Researcher: The target is a PD-(D/E)XK endonuclease-like domain-containing protein from a Marinimicrobia bacterium: MLDKNTHITFINPDESTFSYSQISTFKTCKEQYKIVYLDGHRKKDESIEAFMGKCVHGTLEWLYQKENMRRPYITFDKICKIYDNIWQDKWHNKIFIVDHNLLSNHFYAIGKRCLSNYYHKYGPIFDQKVYATELALNFNIEGKYQFRGVIDRLDQPEDGFWVIHDYKSGKRAMTQNMAKRDLQLAMYQIAVEQNYGPVKKISLTWHFLRNGVELTISHSSDEIQKFKNIISKNVKNIIKSSKNIENFYPKETVLCNWCYLWDECSAKFIPNPSKKAY

The starting minibinder is: MNLRILKFYADVLKTAIYDLKEFVDEFIRLVESGAPEEEIEYTKTQAINSAKRIIMFSKLIIEELEK

Predicted structure:
Amino acid sequence: MLDKNTHITFINPDESTFSYSQISTFKTCKEQYKIVYLDGHRKKDESIEAFMGKCVHGTLEWLYQKENMRRPYITFDKICKIYDNIWQDKWHNKIFIVDHNLLSNHFYAIGKRCLSNYYHKYGPIFDQKVYATELALNFNIEGKYQFRGVIDRLDQPEDGFWVIHDYKSGKRAMTQNMAKRDLQLAMYQIAVEQNYGPVKKISLTWHFLRNGVELTISHSSDEIQKFKNIISKNVKNIIKSSKNIENFYPKETVLCNWCYLWDECSAKFIPNPSKKAY
Amino acid sequence: MNLRILKFYADVLKTAIYDLKEFVDEFIRLVESGAPEEEIEYTKTQAINSAKRIIMFSKLIIEELEK
């Protein structure tokens, strides 16, 4: 973590790849941004919610692999077995639970709830025109800022028509107004347009798996241009802030309960919840 | 009767009841504090959806037990 013999950190946009996660982290807590993206500090620690989400996403990625798309039926028992295997394979002792009244089996069951909601809507035959899952795409903003994103699932129902799918395992679903302002899937639309143009239409679909509901929107060309301007402004702010270490300071909120960087944070005044993950 | 599936639905139902209780408690707090109507309506919608999931999983439990 040490930046020996220098107190000035710079981001060179010509040698940097940006992401939605960088912008989101910078807005949430600049101290967290510094520790993760400037100091390069990485920990294995993660919340049980993040871990469960990874297991659900991995199960849905498996579901849409080519070998599974050829089968006429996939049973819910099979999906549960895949989820169980992923959960057991990925489990580690740095997973923490913020609410000490709950055990890991509560969140394990939430993941199964997510998959059950999905299966009851789309199963037992999964015949969507899936182009790719966990699709990594590079794209550029203003010919200047290089970005990379990973799309949960991209469907191509017909030539020139795309559907970007995002799986959410959290408790709260978005409203339509929230979805219209969402930066993450707008960035994925920019990525798809640059990598697979010309495009006739792109739809953005969120699957709020825990809630069992879905939301679909589309963005016009004018709306996408406004998003490009917003993204560019956020990157410029990050680059400007990176020129002076004093621009990176903690922001204490309720979200600090889920922050795994407590021991590294300069302003924490409460016990680190990650040390009581059981 | 598939006992594993029955246990699965019961475990899942418990998580849906947990969410319903939290959304109902939040809805009541928002109404009593005079929160913005948009926030009240959002939380109400989440509670209703949680209740619909409870109904669905309860029906699945009944179907399994009746086999």

How does it sit?

Modeller: Its first helix runs from target Asp77, past Arg113, to the loop bearing Lys171 and Arg172. Its second reaches target Ala173, Asn211 and Ser116. All structures and binding effects here are computed predictions, not measurements.

Researcher: Binder Asp19 forms salt bridges with target Arg113 and Arg210 and touches Lys171. Is binding better after D19Y, or not?

Modeller: Not. It's predicted to be far worse, with no reliable placement. A bulky, neutral tyrosine probably can't replace a carboxylate between arginines.

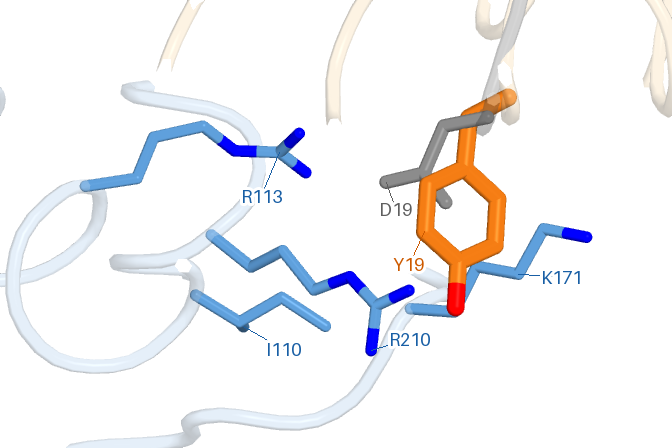
D19Y overlaid on the parent pose near target Arg113 and Arg210, with the old side chain gray, the new orange and target residues blue. Here and below, any dashes link polar atoms that lie close in one sampled model; only those that persist from model to model count as bonds in the text.

Researcher: Binder Thr15 touches target His106, Ala109 and Ile110 and hydrogen-bonds to Arg113. How would you classify the effect of T15V?

Modeller: Predicted binding is sharply decreased, and the pose is uncertain. Valine is similar in size, which points to the missing hydroxyl.

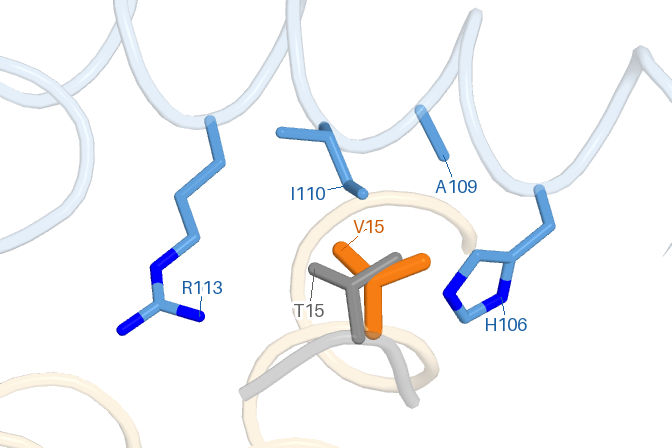
T15V beside target His106, Ala109, Ile110 and Arg113.

Researcher: Binder Arg4 pairs with target Asp77, while binder Tyr9 has no steady partner. How do R4N and Y9S together alter the interaction?

Modeller: The modelled interaction is greatly diminished, with no dependable pose. Losing the salt bridge may matter, but neither change is isolated.

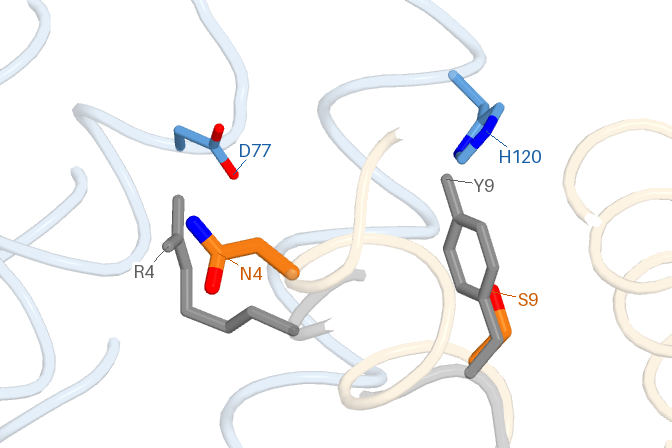
R4N and Y9S overlaid on the parent pose near target Asp77 and His120.

Researcher: Binder Val12 rests against target Lys112 and Arg113. What happens with V12I?

Modeller: Predicted binding increases, so this becomes the parent sequence. Isoleucine keeps both partners, perhaps covering their hydrocarbon stems more fully. Binder Tyr9 takes over target Phe76 from binder Phe8, which also leaves target Ser116.

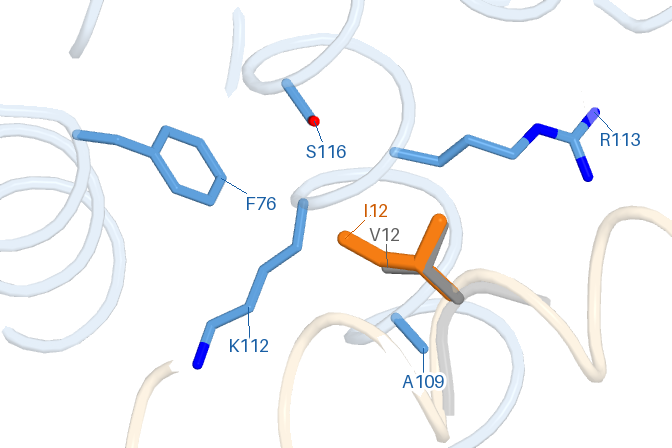
V12I among target Phe76, Lys112, Arg113 and Ser116.

Researcher: Binder Tyr42 hydrogen-bonds to target Ala173's backbone and touches Thr175. Is binding better after Y42D?

Modeller: Not better; essentially unchanged in the prediction, so Tyr42 stays. Aspartate keeps Thr175 and pairs with target Arg172, while binder Gln46 picks up the Ala173 bond, plausibly compensating.

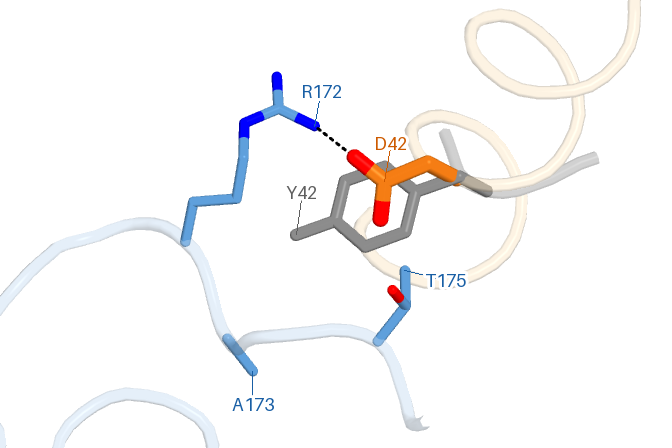
Y42D beside target Arg172, Ala173 and Thr175.

Researcher: Binder Thr15 bonds to target Arg113. Binder Tyr18 bonds to target Asp99 and touches Leu102 and His106. Do T15E and Y18K leave binding increased, decreased or unchanged?

Modeller: Greatly decreased, by prediction. The binder shifts, with Glu15 against target His120 and Lys18 lacking a steady partner. Long, charged side chains may fit the original patch poorly.

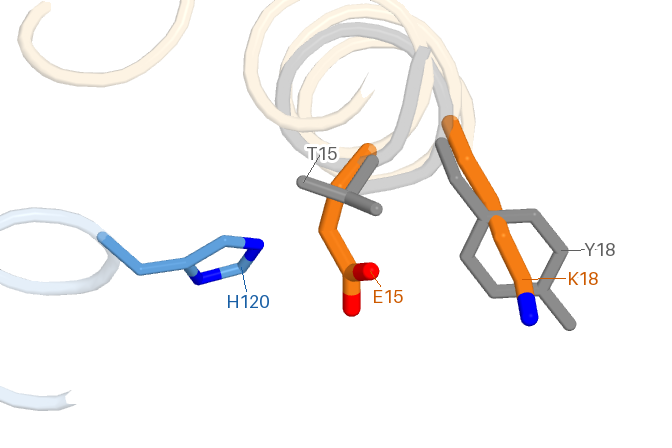
T15E and Y18K near target His120, with the parent overlaid on the new pose.

Researcher: Binder Phe57 lies against target Arg113 and Ser116. How does F57Y alter the interaction?

Modeller: It leaves the predicted interaction about the same, so Phe57 stays. Tyrosine hydrogen-bonds to target Ser116 and Asn117 but leaves Arg113, and binder Ile5 and Tyr9 lose target Asp77 and Phe76, respectively. Gains and losses may cancel.

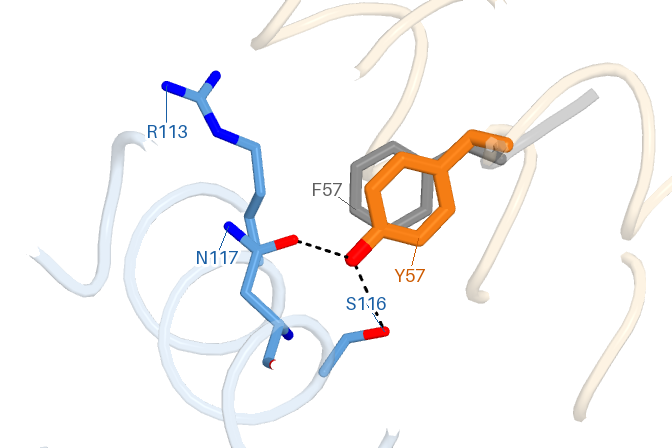
F57Y beside target Arg113, Ser116 and Asn117.

Researcher: Binder Ile12 contacts target Lys112 and Arg113. What happens if I introduce I12N?

Modeller: Expected binding decreases steeply. The binder sits differently, with Asn12 just grazing target Asn195. A polar amide probably can't supply the nonpolar packing of valine or isoleucine.

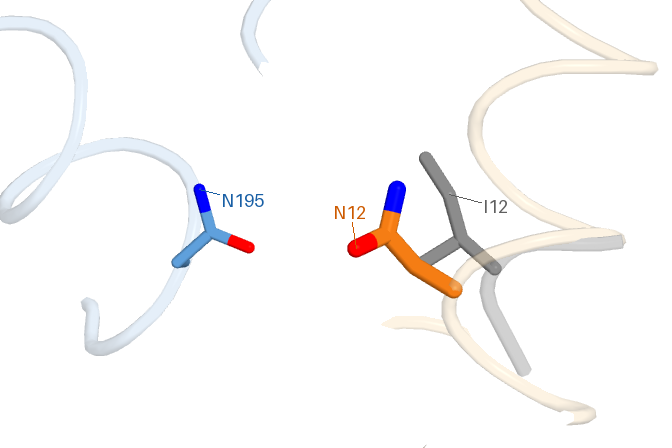
I12N near target Asn195, with the parent overlaid on the new pose.

Researcher: Binder Arg4 pairs with target Asp77, and binder Thr15 bonds to target Arg113. Is binding better after R4K with T15V?

Modeller: No, it's predicted to be far worse, without a trustworthy pose. T15V alone is already damaging, so this says little about lysine.

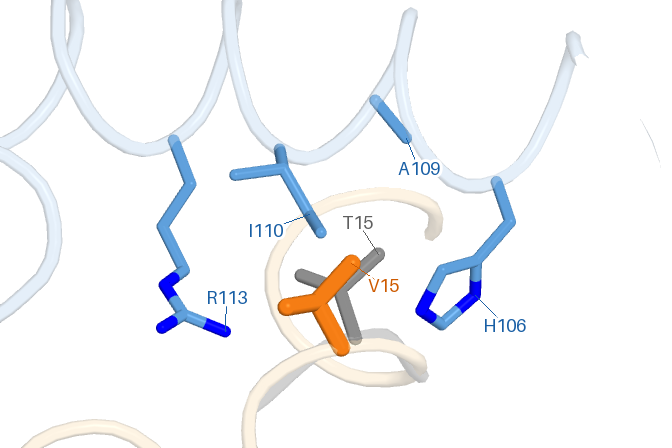
T15V overlaid on the parent pose near target His106, Ala109, Ile110 and Arg113.

Researcher: Binder Tyr18 contacts target Asp99, Leu102 and His106, and binder Phe23 lies on target Lys171 and Arg172. How would you classify Y18H with F23Q?

Modeller: Computed binding is strongly decreased, and no clear pose emerges. Both replacements are smaller and more polar, so lost packing is plausible, though either could be responsible.

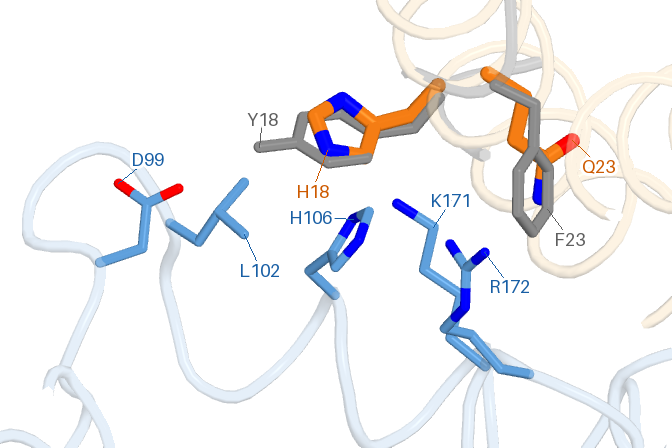
Y18H and F23Q overlaid on the parent pose near target Asp99, Leu102, His106, Lys171 and Arg172.

Researcher: Binder Phe8 touches target Cys80 and Lys112, and binder Asp19 bridges target Arg113 and Arg210. How do F8S and D19A alter the interaction?

Modeller: The predicted interaction is greatly diminished, and the placement is unresolved. As with D19Y, the missing carboxylate is suspect, but serine's share is unknown.

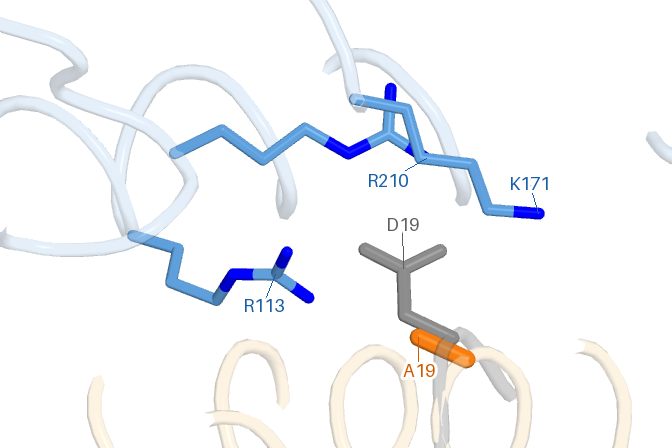
D19A overlaid on the parent pose near target Arg113, Lys171 and Arg210.

Researcher: What happens with F8P alone, at that contact with target Cys80 and Lys112?

Modeller: Predicted binding falls a long way, leaving no convincing pose. Proline lacks a backbone amide hydrogen and probably disrupts the first helix.

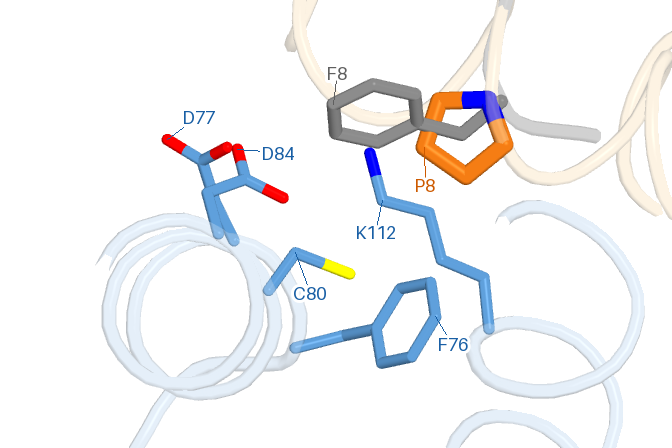
F8P overlaid on the parent pose near target Phe76, Cys80 and Lys112.

Researcher: Take binder Phe8 again, plus binder Asn49, which hydrogen-bonds to target Asn211's backbone. Is binding better after F8T with N49I?

Modeller: Better, yes, as modelled, and both enter the parent sequence. Thr8 touches target Phe76 and Lys112, and Ile49 lies against target Asn211 and Val213. Binder Asn2 gains a hydrogen bond to target Asp77, and binder Arg53 one to target Gly212's backbone. The helices may seat better, but neither change can take sole credit.

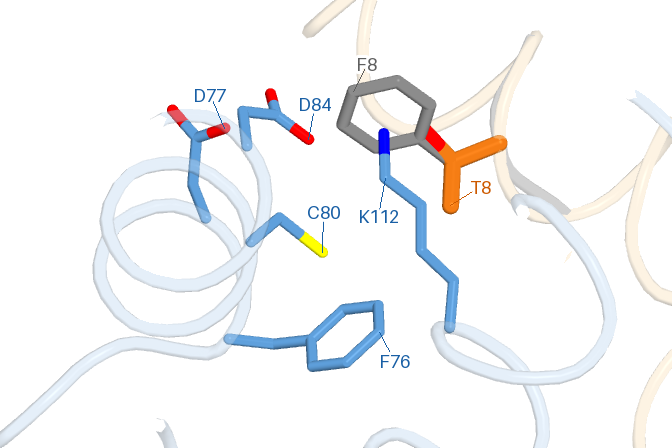
F8T among target Phe76, Asp77, Cys80 and Lys112.

Researcher: Binder Ile5 rests on target Phe76 and Asp77. Does I5T leave binding increased, decreased or unchanged?

Modeller: Roughly unchanged, by prediction, so Ile5 stays. Threonine only brushes Asp77, and binder Asn2 loses its bond there, suggesting these contacts contribute little.

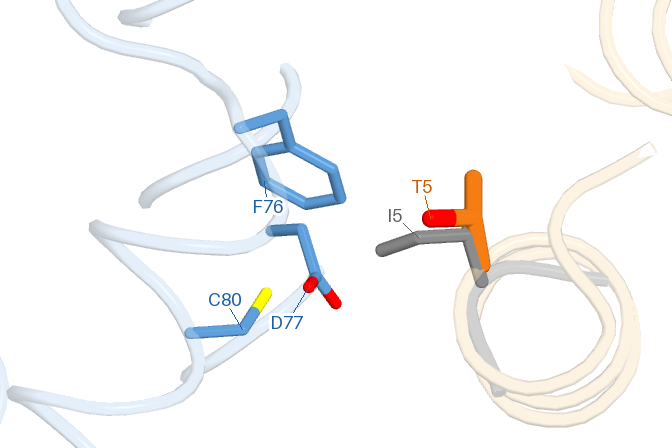
I5T beside target Phe76, Asp77 and Cys80.

Researcher: Which design ranks highest overall?

Modeller: The one carrying V12I, F8T and N49I, predicted to bind far better than the start: MNLRILKTYADILKTAIYDLKEFVDEFIRLVESGAPEEEIEYTKTQAIISAKRIIMFSKLIIEELEK

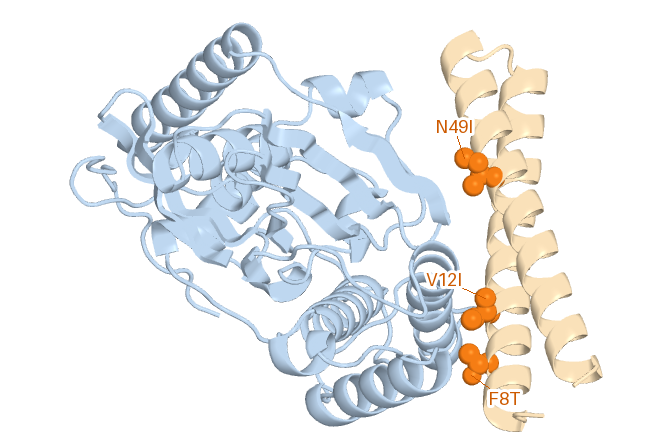
The final complex, with the target pale blue, the binder pale orange and the changed side chains as orange spheres.

Researcher: What does this target want from a binder?

Modeller: The predictions favor a first helix anchored around target Arg113. That means a nonpolar side chain at binder position 12, preferably isoleucine, threonine's small size and hydroxyl at 15, and a carboxylate at 19 that also reaches target Arg210.

They favor binder Thr8 and Ile49 as a pair. Keeping binder Arg4 and the aromatics at 9, 18 and 23 looks prudent, though that evidence comes only from combined changes. Positions 5, 42 and 57 tolerate the replacements tried, and extra hydrogen bonds don't guarantee a gain. Avoid proline within the first helix, a polar amide at 12, and losing the hydroxyl at 15 or the charge at 19.